# A nanobody against a bacterial VapC toxin

How do you grip a surface where oily and charged side chains sit next to each other? At this site, helices present leucines, valine and tyrosines among charged groups, and a neighboring loop adds aspartates. A binder has to cover the hydrocarbon without stranding the charges.

Our target is a VapC family toxin from a bacterial type II toxin-antitoxin system: MIGLDTNVLVRYLVQDDPKQSQLASQLMSGFTSADPGYLSLIVLVETIWVLRRSYKLDPRDISRAILKLSSAEEILVESPEMVRRAARESAGGADFADALIVLSGRDSGCEYTATFDQRAAELDGMELLR

We start from this nanobody: QVQLVESGGGLVQAGGSLRLSCAASGNISSNYIMGWYRQTPGSQRELVATINWGESYWAGNTNYVDSVKGRFTISGDNAKNTVYLQMSSLKPEDTAVYYCNLNRLLSPVLEEDNYWGQGTQVTVSS

Here is the predicted structure of the unmutated complex.
Amino acid sequence: MIGLDTNVLVRYLVQDDPKQSQLASQLMSGFTSADPGYLSLIVLVETIWVLRRSYKLDPRDISRAILKLSSAEEILVESPEMVRRAARESAGGADFADALIVLSGRDSGCEYTATFDQRAAELDGMELLR
Amino acid sequence: QVQLVESGGGLVQAGGSLRLSCAASGNISSNYIMGWYRQTPGSQRELVATINWGESYWAGNTNYVDSVKGRFTISGDNAKNTVYLQMSSLKPEDTAVYYCNLNRLLSPVLEEDNYWGQGTQVTVSS
Repeated sequence: MIGLDTNVLVRYLVQDDPKQSQLASQLMSGFTSADPGYLSLIVLVETIWVLRRSYKLDPRDISRAILKLSSAEEILVESPEMVRRAARESAGGADFADALIVLSGRDSGCEYTATFDQRAAELDGMELLR
Repeated sequence: QVQLVESGGGLVQAGGSLRLSCAASGNISSNYIMGWYRQTPGSQRELVATINWGESYWAGNTNYVDSVKGRFTISGDNAKNTVYLQMSSLKPEDTAVYYCNLNRLLSPVLEEDNYWGQGTQVTVSS
């Protein structure tokens, strides 16, 4: 089982580097349900940040892509149900990392997650610290 | 729906120059990659050059396959939705059908259609 770093996943998704994107696509084509590629939460958060900030992609398109990746039999995603839920929240306007933070906290028994960020505090389960 | 129309191919002697054009029309999204591929009989299409297209500072960035660096230049005209490939110092090895491509970002996962032109023949004689 081979893990994917952020730069490999971005080259695969965006296809904007002739050499590296071809190599990334070749690697991805070799994965099977018996021998999948692995995507960690850290890689997903960083990838989404890059797609949003460097490529200015619409969060709804990013969410659709993450949902398809997390559902593919040849891809194993860390905490796949949490990732899919965070992706759906992000399509609705929430920050993906913030959604993961609150969901991860709930899974660990947190009453809520404290934040200084007013936008993040709009998420159910986050509270603004005053 | 996007349509791509190529022009500018032809016969040229080695060392010569050609300029290919590709005009895109139809309903085009904000961010995509336009580029040129080439193909000889019995081979897969080879990427030649790309240009990033959109509204961010990412737009306008270019990439080239090593074999054409320093000889080919890709550029775009946003007002005309047109991409150009300026080919100089042409070699017989550059003989191929050249295809324009428009690739929507995230296409490998979202399975959205890539758009291709019909191709234009470039023939470089020795």

Every structure here is a prediction, and every statement about binding is inferred from those structures, with nothing measured. Numbering runs sequentially along each chain and follows no antibody scheme. Each trial changes the best binder so far, which we call the reference.

## The CDR2 and CDR1 margins

We begin with Tyr57Gly in CDR2, where the tyrosine only grazes target Arg53 and Ser54. In terms of predicted binding, the change makes the binder superior to the start, and it becomes the reference. Glycine makes no lasting contact, but binder Thr50 now rests against target Asp16, while binder Ser56 leaves target Lys56. Perhaps a more flexible loop settles differently, though the contacts offer no clear explanation.

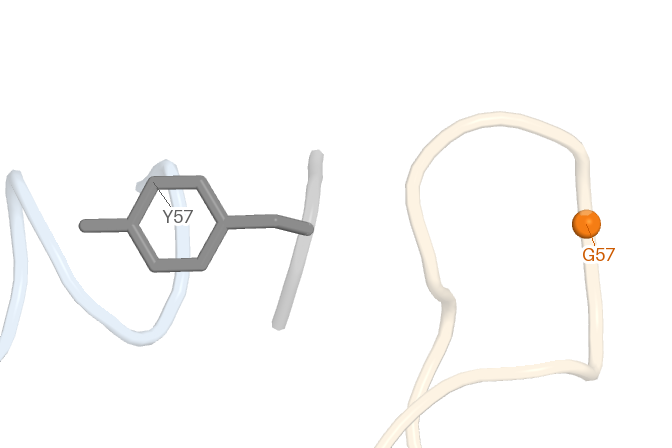
Tyr57Gly, with the old binder laid onto the new pose and no target residue near enough to draw; close-ups show old side chains gray, new ones orange and target residues blue. Dashes in these pictures mark polar contacts in a single prediction; the description keeps to bonds found in a majority of the models.

Ser30Lys changes a CDR1 serine with no stable hold on the target. Per the model, it probably does not alter affinity, and the reference stays. The lysine finds no partner either, presumably remaining in solvent.

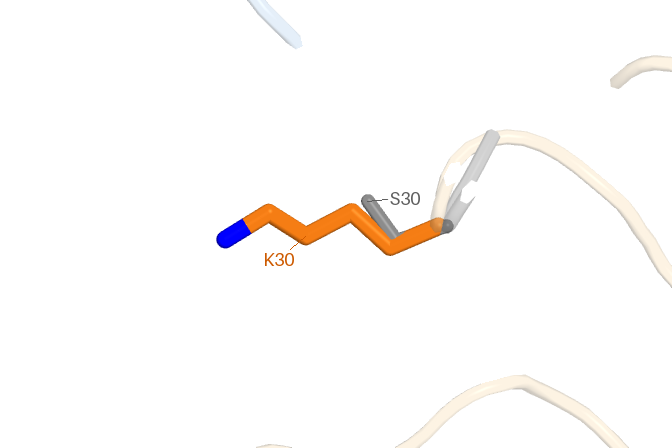
Ser30Lys, with no target residue close enough to show.

## CDR3 and the target helices

Leu110Ile alters a CDR3 leucine lying against target Arg64 and Ala65. What it does in the prediction, basically, is reduce binding. Isoleucine keeps those neighbors, but the salt bridge from binder Glu112 to target Arg64 disappears. Branching nearer the backbone may shift this stretch of loop.

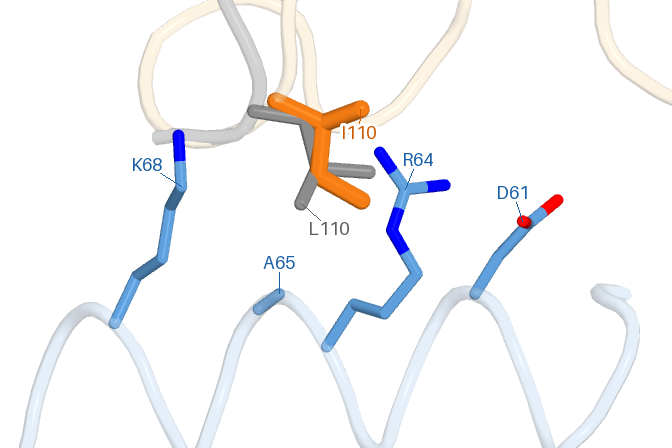
Leu110Ile beside target Asp61, Arg64, Ala65 and Lys68.

Now take Asn52Phe/Leu105Tyr. Asn52, in CDR2, skims target Asp16 and Tyr55, and Leu105, in CDR3, contacts target Val14, Tyr55 and Leu57. The computed binding verdict: worsened. Phe52 reaches target Val14, Asp16 and Tyr55, while Tyr105 loses Val14. The rings may crowd this patch, but we cannot assign the loss to either one.

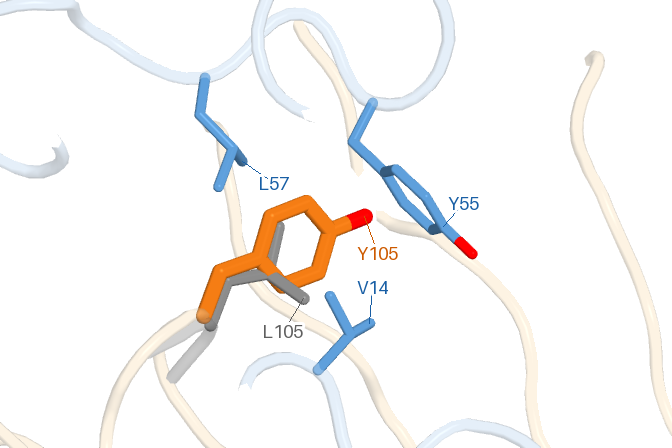
Leu105Tyr with target Val14, Tyr55 and Leu57.

Next is Leu106Asn. This CDR3 leucine sits in a pocket of target Leu13, Leu51, Leu57, Asp61 and Ile62, and its backbone hydrogen-bonds to that of Leu13. If the change goes ahead, the reference is expected to be by far the better binder. No reliable complex emerges, plausibly because an amide gives up water and gains little in a mostly oily pocket.

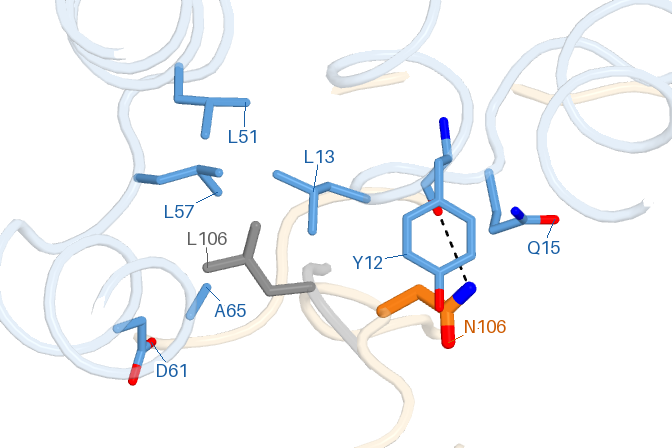
Leu106Asn among target Leu13, Leu51, Leu57, Asp61 and Ala65.

Leu106Phe puts an aromatic ring in place of the same pocket leucine. What this variant does to modelled binding is reduce it sharply. The ring keeps the pocket neighbors and adds target Ala65, but the backbone hydrogen bond goes, and binder Leu110 lifts off Ala65. Its bulk seems to displace the loop.

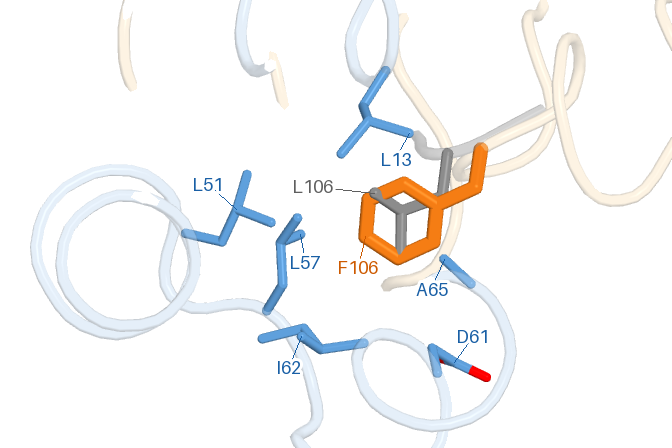
Leu106Phe among target Leu13, Leu51, Leu57, Asp61, Ile62 and Ala65.

With Leu110Arg we return to the leucine over target Arg64 and Ala65. This presumably makes the binder far inferior to the reference in predicted binding. The model cannot place it with confidence. Repulsion from target Arg64 and nearby Lys68 is a likely cause.

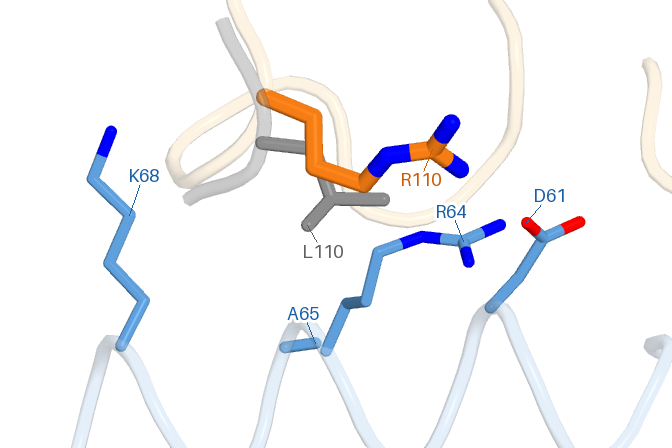
Leu110Arg near target Asp61, Arg64, Ala65 and Lys68.

Leu105Ile reshapes the side chain touching target Val14, Tyr55 and Leu57. Per the model, it probably boosts affinity, and we carry it forward. Isoleucine has the same partners, and binder Leu106 even loses target Leu51. A subtly better fit is possible, but the contacts do not account for the gain.

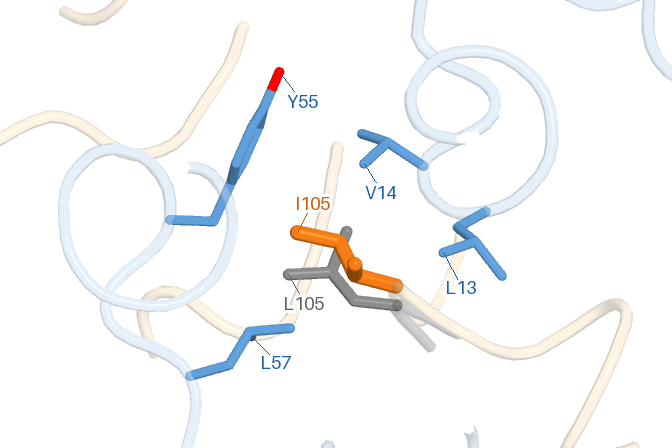
Leu105Ile with target Leu13, Val14, Tyr55 and Leu57.

## Around the target's Tyr12 to Gln15 stretch

Consider Ile33Glu/Pro108Val. Ile33, in CDR1, leans on target Val14, and Pro108, in CDR3, on target Tyr12 and Gln15. The pair is predicted to cut binding severely. No trustworthy pose remains. Glutamate brings negative charge toward target Val14 and Asp16, and valine removes proline's rigidity, so either could be responsible.

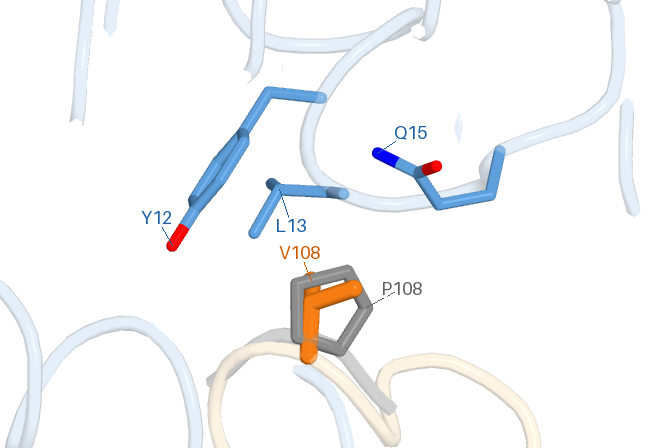
Pro108Val beside target Tyr12, Leu13 and Gln15.

Ile33Leu/Leu106Val changes that same Val14 partner along with the pocket leucine, which in this reference touches target Leu13, Leu57, Asp61 and Ala65. The modelled verdict on binding: much worsened. Leu33 trades target Val14 for Asp16. Val106 keeps the backbone hydrogen bond but no longer reaches target Leu57 or Asp61. An underfilled pocket is plausible, although neither change is isolated.

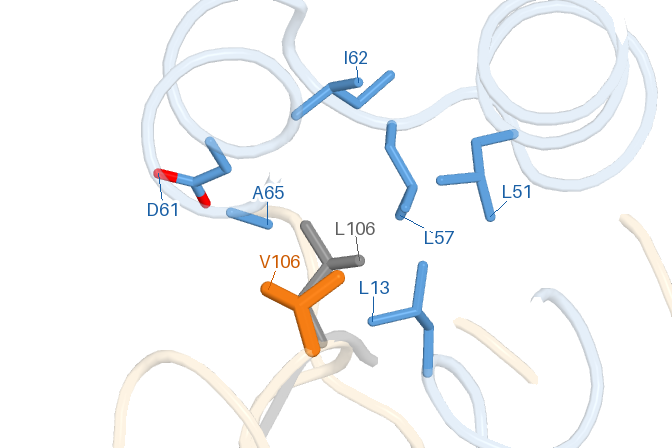
Leu106Val with target Leu13, Leu57, Asp61 and Ala65.

We try Leu106Phe again, replacing the pocket leucine now that Ile105 is its neighbor. With this change, the reference is expected to remain the better binder. This time the backbone bond survives, and the ring adds target Leu51 and Ile62. So losing that bond cannot be phenylalanine's whole problem; the pocket probably prefers leucine's size and shape.

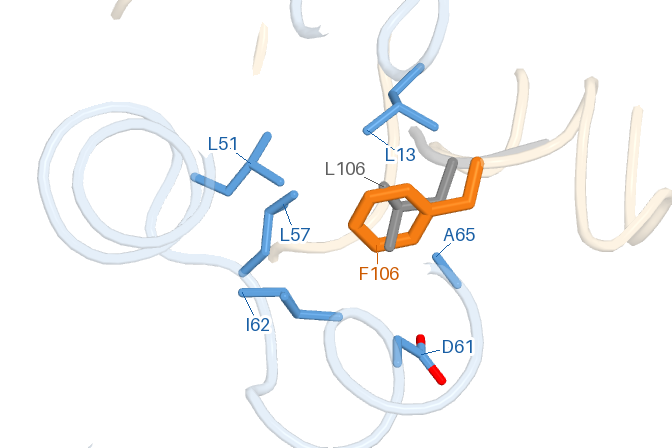
Leu106Phe surrounded by target Leu13, Leu51, Leu57, Asp61, Ile62 and Ala65.

Ser107Asn alters a CDR3 serine that just brushes target Leu13. What it does to predicted binding is essentially nothing, so we keep the reference. Asparagine is equally peripheral, suggesting that this side chain contributes little.

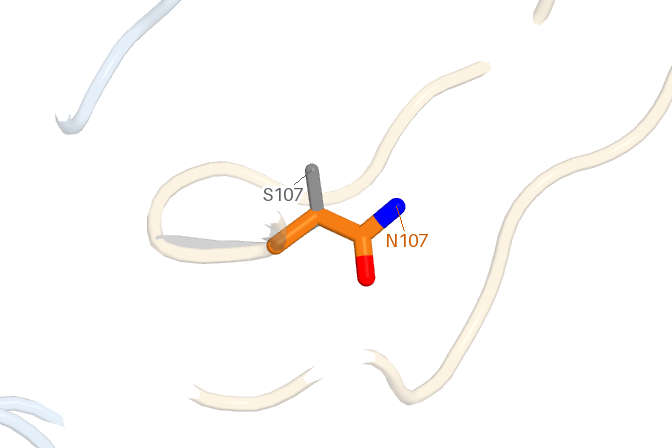
Ser107Asn, with no target residue within drawing distance.

Val109Gly removes a CDR3 side chain nestled among target Leu13, Ala65, Lys68 and Leu69. In the model, that makes the binder far inferior to the reference. Glycine only skims Lys68, binder Leu106 loses target Ala65, and binder Leu110 loses both Arg64 and Ala65. The valine apparently fills a hydrophobic spot and steadies its neighbors.

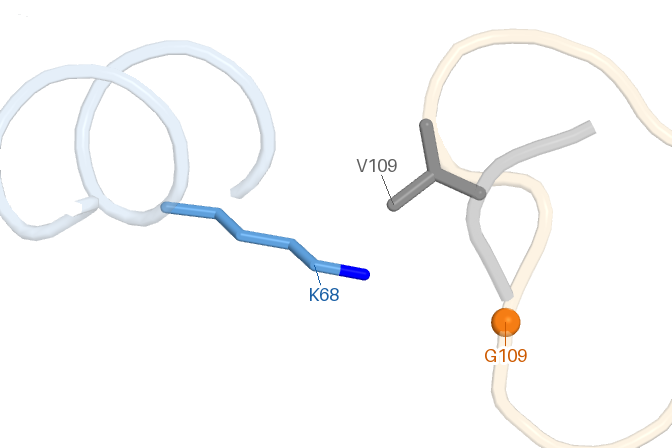
Val109Gly near target Lys68, with the old binder laid onto the new pose.

## The Asp16 loop and the polar rim

Thr50Tyr changes a CDR2 threonine that rests on target Asp16 and hydrogen-bonds to its backbone. The model says affinity probably falls steeply. Tyrosine keeps that bond, adds one to the backbone of target Asp17 and reaches Pro18, while binder Val65 loses Pro18. The ring may be too large here, although the contacts alone would not suggest such a drop.

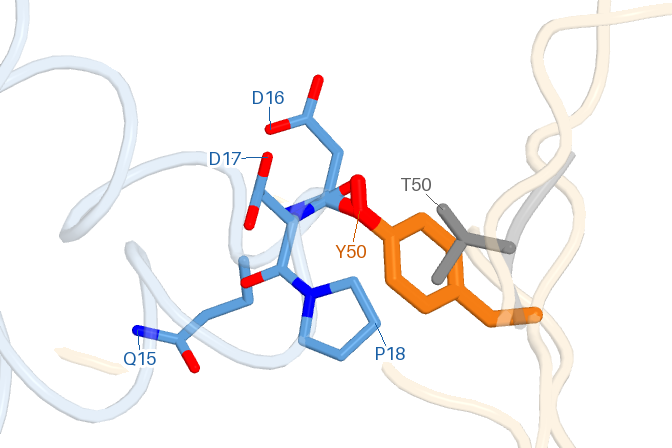
Thr50Tyr against target Gln15, Asp16, Asp17 and Pro18.

Leu110Ala shortens the leucine covering target Arg64 and Ala65. Its computed effect, basically, is to reduce binding greatly. Alanine holds no lasting contact, and binder Val109 slips off target Lys68. Leucine's reach seems necessary to cover this part of the helix.

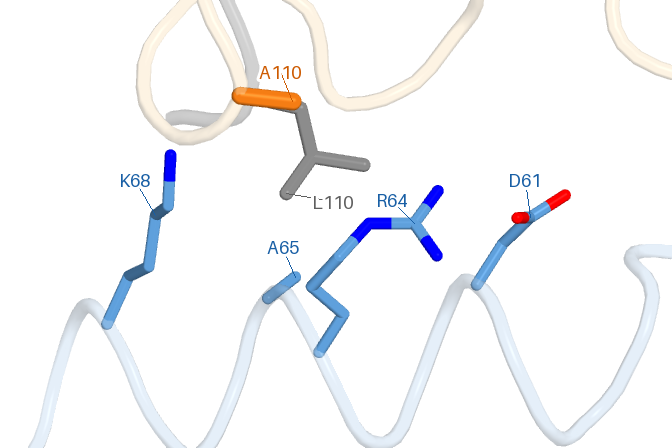
Leu110Ala with target Asp61, Arg64, Ala65 and Lys68.

Now Ser30Lys/Asn103His. Ser30 here grazes target Tyr55, Lys56 and Leu57, while Asn103, in CDR3, grazes target Val14 and Gln15. The predicted binding verdict: improved, and both changes enter the reference. His103 hydrogen-bonds to the backbone of target Val14 and lies against Gln15, and binder Leu110 gains a backbone hydrogen bond to target Lys68. Lys30 only brushes target Lys56 and was neutral alone on an earlier reference, so histidine is the likelier contributor.

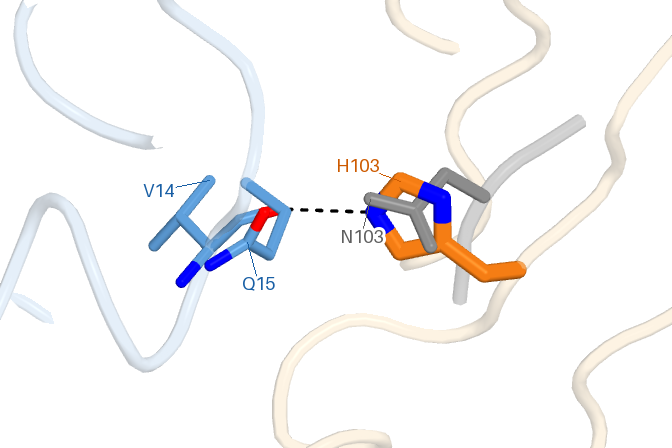
Asn103His beside target Val14 and Gln15.

Asn52Glu puts a charge on the residue skimming target Asp16 and Tyr55. If it goes ahead, the reference is expected to be matched as a binder, so we keep asparagine. The glutamate sits near the like charge of Asp16, while binder Asn31 gains a hydrogen bond to the backbone of target Tyr55. These effects may cancel, or water may screen the repulsion.

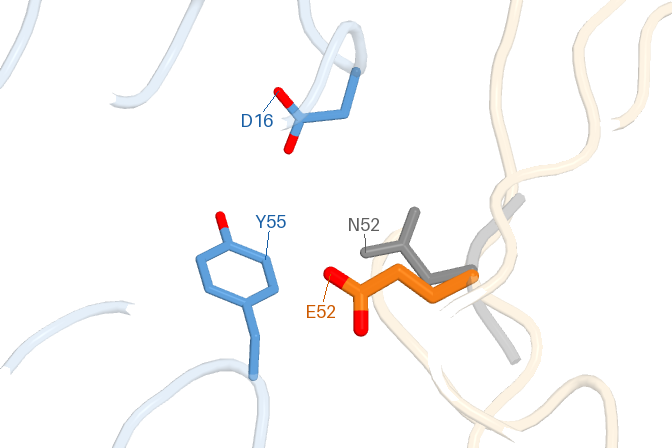
Asn52Glu near target Asp16 and Tyr55.

## The interface as a whole

The best design carries Ser30Lys/Tyr57Gly/Asn103His/Leu105Ile. It is predicted to bind far better than the start, with a confidently modelled interface.

Its sequence is: QVQLVESGGGLVQAGGSLRLSCAASGNISKNYIMGWYRQTPGSQRELVATINWGESGWAGNTNYVDSVKGRFTISGDNAKNTVYLQMSSLKPEDTAVYYCNLHRILSPVLEEDNYWGQGTQVTVSS

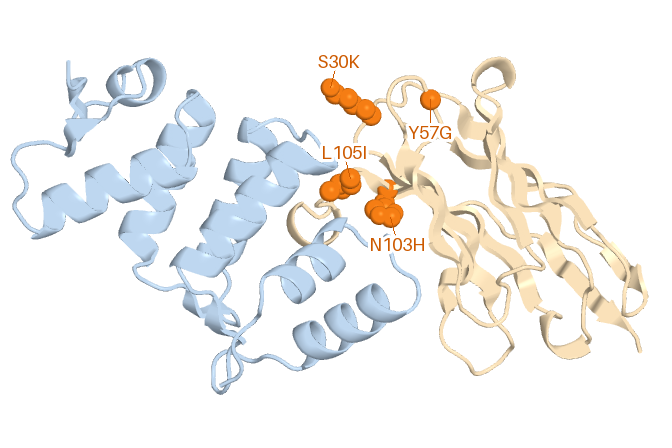
The whole final complex, with the target pale blue, the binder pale orange and side chains that differ from the start as orange spheres.

So what does this target want? The predictions favor a closely fitted aliphatic CDR3. Binder Leu106 fills the pocket by target Leu13 and Leu57 and pairs backbones with Leu13. Ile105 covers target Val14 and Tyr55, Val109 sits by target Leu69, and Leu110 spans target Arg64 and Ala65. Binder Ile33 and Pro108 flank this core, though neither was changed alone.

Around it, the predictions favor compact Thr50 and probably His103 for hydrogen bonds to the target's backbone, and glycine over tyrosine at binder position 57. Binder Arg104 and Glu112 form salt bridges to target Asp61 and Arg64, respectively. Binder positions 30, 52 and 107 tolerate the polar swaps tried.

The models argue against a polar or aromatic residue at binder position 106, a ring at 50, shrinking 109 or 110, and isoleucine or a positive charge at 110. Extra contacts alone do not earn better predicted binding here; the shape of the side chain appears to matter more.